The target was a DUF86 domain-containing protein.

Target sequence: MTLKKRNYRIYLEDIHLSMTRIVEYVGDISFDGFKQNHLIIDAVVRNFEIIGEASKNIPEQIKEKYPEIPWKKMYSLRNLMSHEYFGVDYEMIWEIITSDLPQNIKDMSKILKAE

Starting nanobody, numbered sequentially along the chain: QVQLQESGGGLVAAGGSLRLSCAASGNVSRIKAMGWYRQAPGKERELVASIASERRTNYADSVKGRFTISRDNAKNTVYLAMASLKPEDTAVYYCAADRYLMGYYYSDDEDLYDYWGQGTQVTVSS

The predicted pose of the binder on its target:
């Protein structure tokens, strides 16, 4: 029996695409190069916002099924980026991009194949 | 899928020392930050110390110079060495762990820690 396509699948696809775009935009630049490149920073921030917004549309039962994805943190990060008086810690953003996103992308790919 | 187990709490005289341990088990390979929080009776839970690496540590002002957080990655264990203990340090001490560095960078936001222990009581007598 073939599983039917579900409304929330488009949001899973949006999350995966935006994660992939962030890694692509950063490419091989250094952290110093990242901090000085306002265009790349803006593109990265926008894609993190897309990820966070899309995560709200994922059903709770799906989030519970795939706890390896940091659903709450994706929305929390979007909120942190929107509040300039708290400041965005570019070191933290950089570590998310370089140390966390590659695994998150792999996990999302598995979810998209299973769903 | 991570379990945290605190140990080392107890009763100690003012001016004394204790060392708390928190062993992480389960899917521990992705834990990037750990921390200690405490809650005294009738008070809100507060940060005591957090650690991401040997060089990346945070301390509450009330414990600076008296407490030291450290981490043994081979044992997946975080420690809190408490010295010069005061009655005000009496509290339940909780271990927390985060798969991401957000909990370290924003330690005041407890919701950013993924896993919590059940707590260990520290009582400092006058």
């Amino acid at each position: 029996m073939t599983l039917k396509k579900r409304n929330y699948r488009i949001y899973l696809e949006d999350i995966h695409l935006s994660m992939t775009r962030i890694v692509e935009y950063v490419g091989d630049i250094s952290f110093d190069g990242f901090k000085q490149n306002h265009l790349i920073i803006d593109a990265v921030v926008r894609n993190f916002e897309i990820i966070g917004e899309a995560s709200k549309n994922i059903p709770e039962q799906i989030k519970e099924k795939y706890p390896e994805i940091p659903w709450k943190k994706m929305y929390s990060l979007r909120n942190l980026m929107s509040h300039e008086y708290f400041g965005v810690d570019y070191e933290m953003i950089w570590e998310i991009i370089t140390s966390d996103l590659p695994q998150n992308i792999k996990d999302m790919s598995k979810i998209l194949k299973a769903e | 899928q991570v379990q945290l187990q605190e140990s080392g709490g107890g009763l100690v005289a003012a001016g004394g020392s204790l060392r708390l341990s928190c062993a992480a088990s389960g899917n521990v390979s992705r834990i990037k930050a750990m921390g200690w929080y405490r809650q005294a009776p009738g008070k809100e839970r507060e940060l005591v110390a957090s650690i991401a690496s040997e060089r990346r540590t945070n301390y509450a002002d009330s414990v600076k110079g008296r407490f030291t957080i450290s981490r043994d990655n081979a044992k997946n264990t975080v420690y809190l060495a408490m010295a010069s203990l005061k009655p005000e340090d009496t509290a339940v001490y909780y271990c927390a762990a985060d798969r991401y560095l957000m909990g370290y960078y924003y330690s005041d936001d407890e919701d950013l820690y993924d896993y919590w222990g059940q707590g260990t009581q520290v009582t400092v007598s006058s």

All structures and outcomes described here were predicted by computation, and none was measured.

The first mutant was Y100W/Y106D, in the binder's CDR3. Y100 had rested against the target's P70, K73 and D100 and hydrogen-bonded to its N104, while Y106 had covered target L80 and M92. The mutant ranked better than the starting design and became the reference, the design on which further mutations were built. W100 traded the hydrogen bond for added packing against target Q103 and N104, and D106 only grazed target S76. The nanobody also shifted, bringing K32, R56 and the L101 backbone into polar contact with target S99, D89 and D100, respectively. The broader indole ring may have helped, though either mutation could have driven the shift.

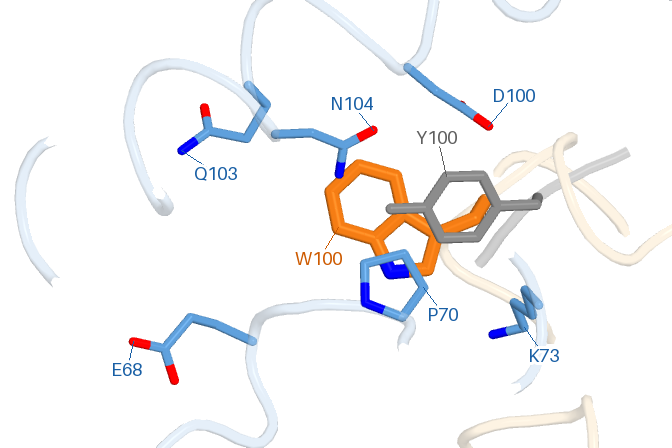
Y100W, with the old side chain in gray, the new in orange, and target residues including P70, K73, Q103 and N104 in blue. The close-ups each come from a single predicted structure, whose polar contacts are dashed; the text follows the consensus of the predictions, so the two can differ.

In K32H/W100Y/Y105W, the tryptophan reverted to tyrosine. K32, in CDR1, had bonded to target S99 and D100, and Y105 had contacted target M92, E95 and I96. This combination ranked far worse, and no reliable binding arrangement emerged. A short, mostly neutral histidine would probably lose the lysine's salt bridge, but its share of the damage was not isolated.

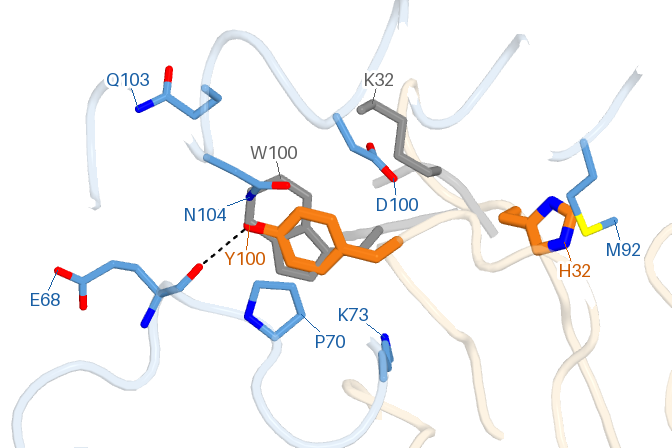
W100Y and K32H, shown with target P70, K73, D100 and N104.

D98S/W100N replaced an aspartate paired with target K73 and the ring lying against target P70 and K73. It ranked far worse than the reference. The nanobody could not be placed with confidence, perhaps because charge pairing and aromatic packing around the same target lysine had been removed together.

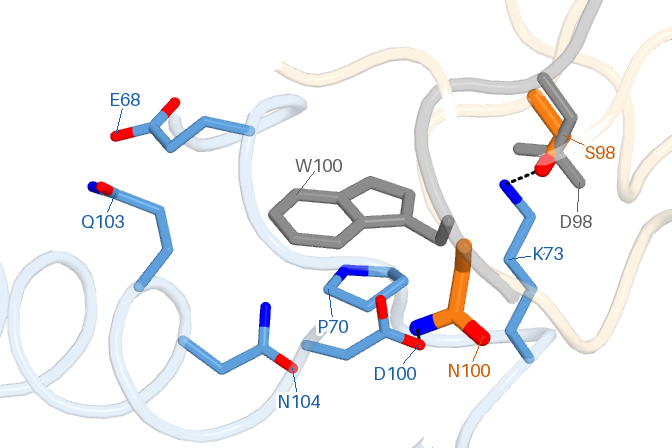
W100N and D98S beside target P70, K73 and D100.

D109Y/D114G changed CDR3 aspartates that had formed salt bridges with target K72 and K73, respectively. The ranking was far worse, and the geometry of the complex was uncertain. These adjacent lysines plausibly needed acidic partners, although glycine may also have loosened the loop.

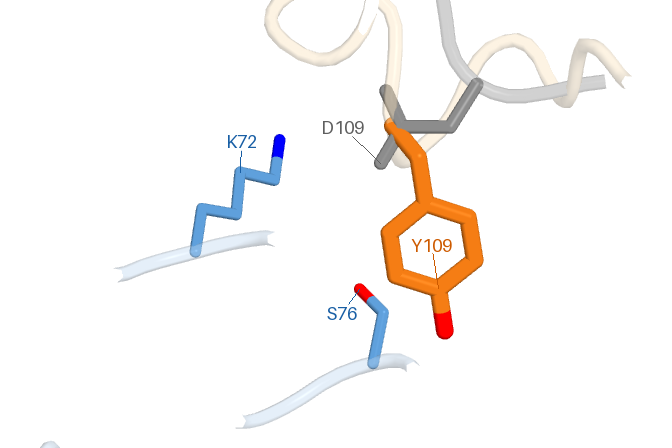
D109Y laid onto the reference pose, near target K72 and S76.

Next came Y104F/L112D. Y104 had made no lasting contact, whereas L112 had leaned on target K72 and K73, with a backbone hydrogen bond to the latter. Ranking better, this mutant became the reference. F104 still had no steady partner, and D112 kept the backbone bond and the packing on target K73. Extra negative charge near the lysines may have been favorable, but no new salt bridge appeared, and the contacts did not explain the gain.

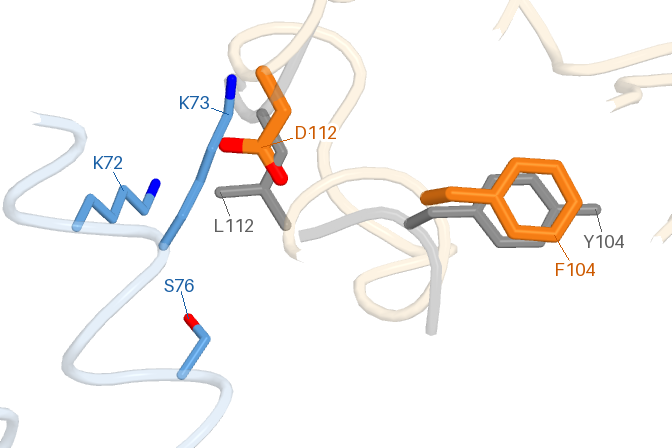
L112D and Y104F with target K72, K73 and S76.

D98S/D106L altered the binder's D98, paired with target K73, and its D106, which by now hydrogen-bonded to target S76. The pair ranked worse. S98 had no stable contact, L106 packed against target K73 and S76, and binder M102 lost touch with target M74. The added nonpolar contact apparently did not repay the lost polar interactions.

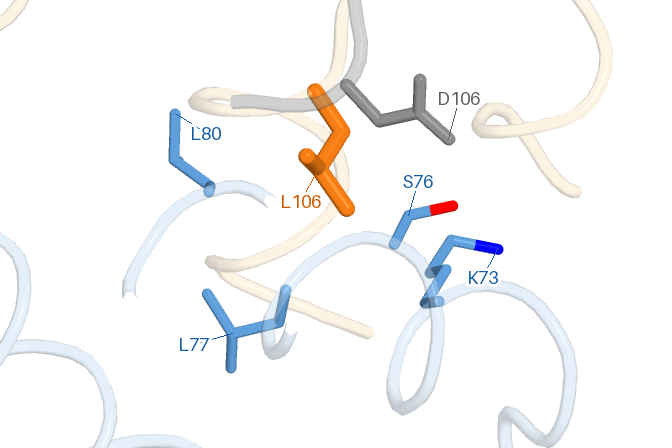
D106L among target K73, S76, L77 and L80.

In R99P/L101S, the arginine had hydrogen-bonded to the backbone of target P67, and the leucine had touched target E95 while its backbone bonded to target D100. The result ranked far worse. P99 met target P70, and S101 added a hydrogen bond to target D100, but the nanobody moved. Despite fresh contacts from binder R30, the salt bridges from K32 to target D100 and from R56 to target D89 broke. Proline's rigid backbone may have reshaped the loop, buying local contacts at the expense of distant ones.

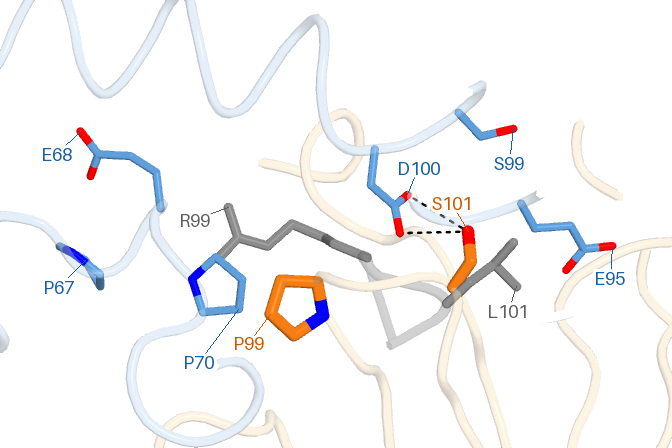
L101S and R99P with target P67, P70, E95 and D100.

R55N/R56L lay in CDR2, where R55 had paired with target E91 and R56 with target D89, E91 and E95. This mutant ranked worse. N55 found no regular partner, L56 settled against target M92, and binder Y105 lost its contacts with target E95 and I96. The likely cost was the removal of positive charge opposite an acidic patch.

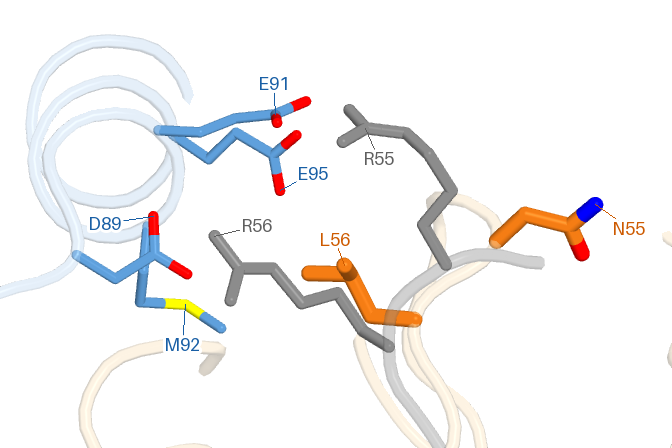
R56L and R55N facing target D89, E91, M92 and E95.

D98E/R99P lengthened the acid paired with target K73 and replaced the arginine that reached target P67. It ranked far worse, yielding no dependable model of the complex. Both mutants carrying P99 had fared badly, which cast suspicion on the proline, though glutamate's extra length could also have misplaced the charge.

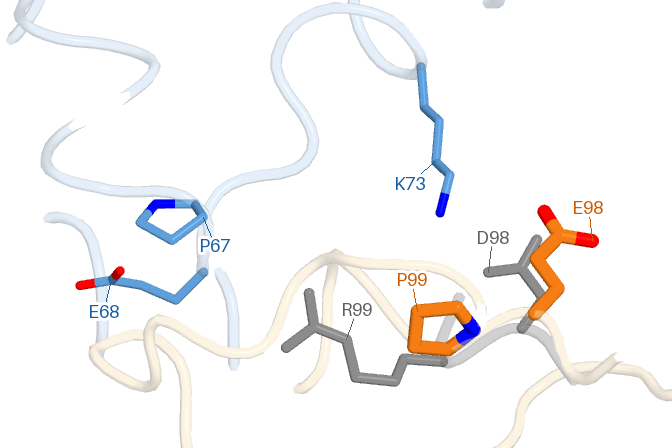
R99P and D98E superimposed on the reference pose, with target P67, E68 and K73.

K32R/M102L exchanged the lysine bonded to target S99 and D100 and a methionine nestled among target P70, K73, M74, L77, I96 and D100. Although both mutations were conservative, the mutant ranked far worse and had no clear placement. Shape probably mattered: branched leucine may not fit where flexible methionine did, or arginine's bulkier tip may have disturbed the lysine's polar network.

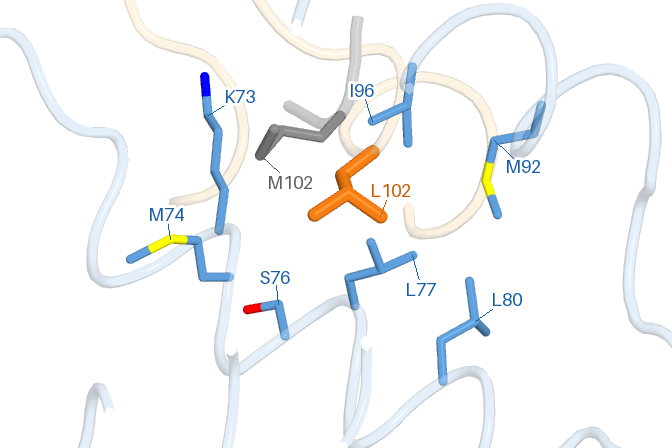
M102L amid target K73, M74, L77 and I96.

G103W/D106T changed a glycine that only brushed target K73 and the aspartate bonded to target S76. A far worse ranking followed. W103 lay against target K73 and T106 against target S76 and L77, but binder K32 and R55 lost their salt bridges and R99 its hydrogen bond. Accommodating a large ring in place of glycine may have distorted the loop.

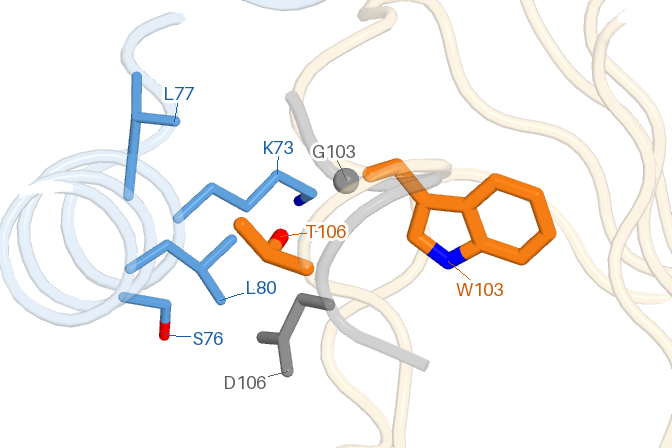
D106T and G103W near target K73, S76 and L77.

R55I/G103N replaced the same glycine beside target K73, along with the arginine paired with target E91. This too ranked far worse. I55 made no persistent contact and N103 pressed on target K73, while binder R99 lost its hydrogen bond and M102 part of its packing. The two replacements suggested that binder position 103 needed glycine's small size or backbone freedom, though neither was tested alone.

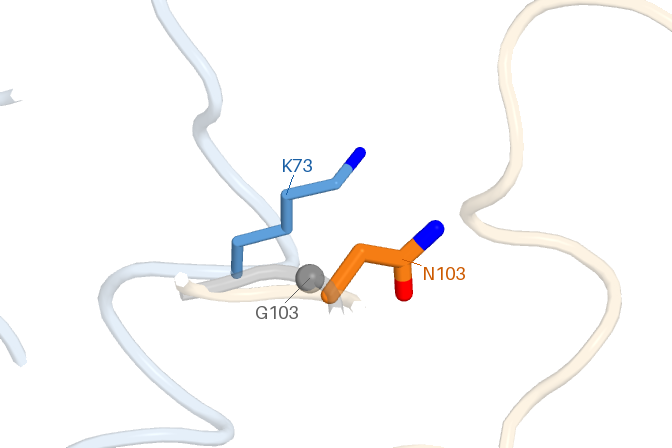
G103N next to target K73.

In S53R/Y105Q/D112L, S53 had lacked a steady partner, Y105 had packed against target M92 and I96 and bonded to its E95, and D112 had contacted target K73. The mutant ranked worse. R53 did not engage the target, Q105 turned to target L80, and L112 regained target K72. Binder R56 and F104 picked up target M92, but R99 lost its hydrogen bond and M102 slipped from target P70 and D100. Those losses may have outweighed the gains, with no single mutation clearly responsible.

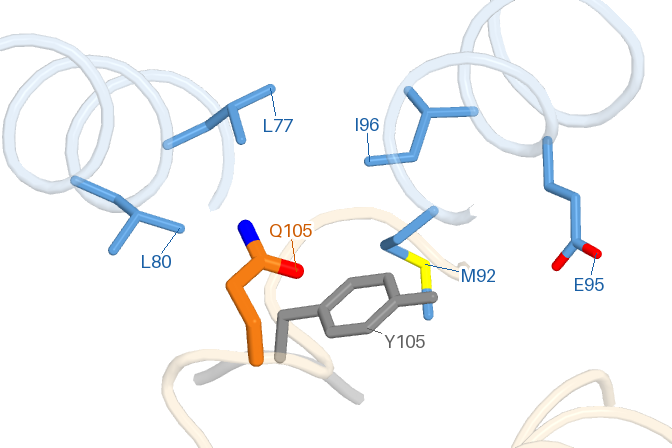
Y105Q with target L80, M92, E95 and I96.

R99F/Y105L removed the side chains that hydrogen-bonded to target P67 and E95, the tyrosine having also covered target M92 and I96. Against the reference, it ranked worse. F99 scarcely reached target D100, while L105 sat against target L80 and M92. Binder R56, L101 and F104 also gathered on that methionine, but the extra packing seemingly fell short of replacing what was lost.

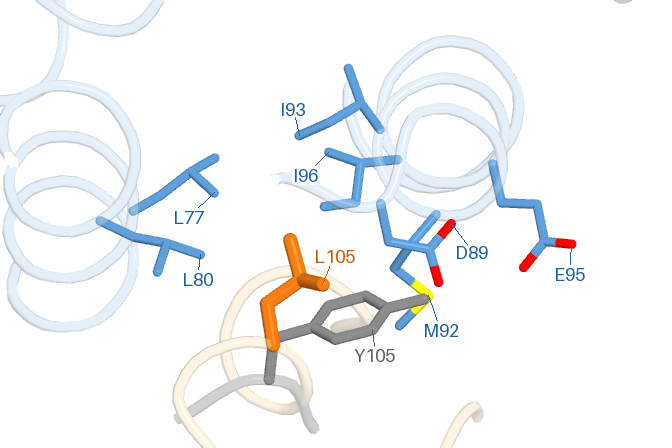
Y105L near target L80, M92, E95 and I96.

Y105Q/D112L/Y113W again changed the tyrosine on target M92, E95 and I96 and the aspartate on target K73, now together with Y113, which had no consistent contact. It ranked better and became the reference. As before, Q105 met target L80, L112 regained target K72, and M102 lost some packing. Binder R56 gave up target E91 and gained M92, while W113 made no steady contact. Since the same two mutations had ranked worse alongside S53R, the difference pointed to a benefit from W113, a penalty from R53, or both. The contacts left this unexplained, although an indirect effect on loop shape was possible.

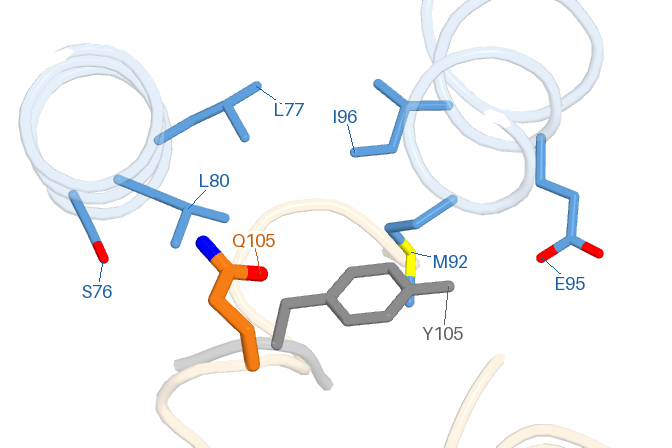
Y105Q among target S76, L77, L80, M92 and I96.

A52I/E54S changed CDR2 residues that had no regular contact with the target. The mutant ranked worse. I52 just skimmed target M92 and S54 remained unengaged, while the salt bridges from binder R56 to target E95 and from binder D109 to target K72 disappeared. The bulkier isoleucine may have nudged the interface out of alignment.

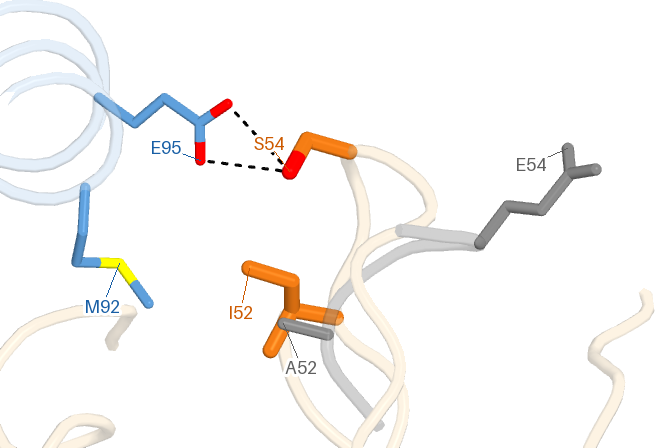
A52I and E54S near target M92 and E95.

The best design overall carried Y100W/Y104F/Y105Q/Y106D/Y113W, with position 112 back at leucine. It ranked far better than the start, and its interface was predicted with confidence.

Final sequence: QVQLQESGGGLVAAGGSLRLSCAASGNVSRIKAMGWYRQAPGKERELVASIASERRTNYADSVKGRFTISRDNAKNTVYLAMASLKPEDTAVYYCAADRWLMGFQDSDDEDLWDYWGQGTQVTVSS

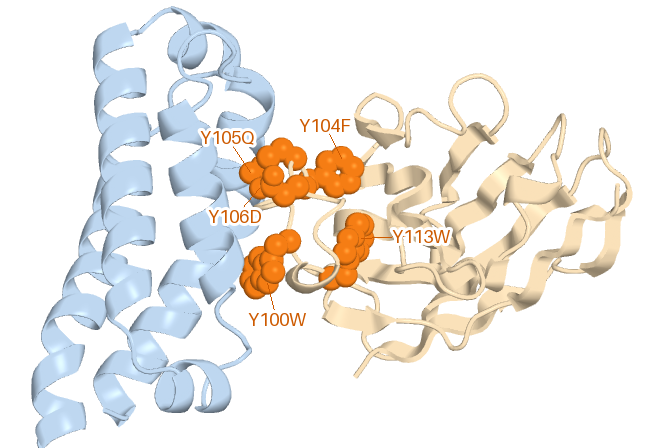
The final complex, with the target in pale blue, the binder in pale orange, and side chains that differ from the start as orange spheres.

The predictions favored a binder with a hydrophobic CDR3 center surrounded by complementary charges. At that center, a broad aromatic W100 lay against target P70, K73, D100, Q103 and N104, and a flexible M102 reached target M74, L77 and I96. The backbones of binder L101 and M102 bonded to target D100. Acidic binder residues D98, D109 and D111 met target K72 and K73, with L112 packed alongside. Among the binder's basic residues, K32 engaged target S99 and D100, R56 paired with target D89 and E95, and R99 bonded to the backbone of target P67.

The favored design did not need tyrosines at binder positions 104 to 106: F104 covered target M92, Q105 touched target L80, and aspartate was accepted at 106. The predictions argued against stripping acids from CDR3 or positive charge from CDR2, placing proline at binder position 99, enlarging binder G103, or assuming that conservative swaps at binder K32 and M102 were harmless. Because mutations came in groups, each of these warnings remained an inference. New local contacts often failed to improve the ranking when established salt bridges and hydrogen bonds were lost elsewhere.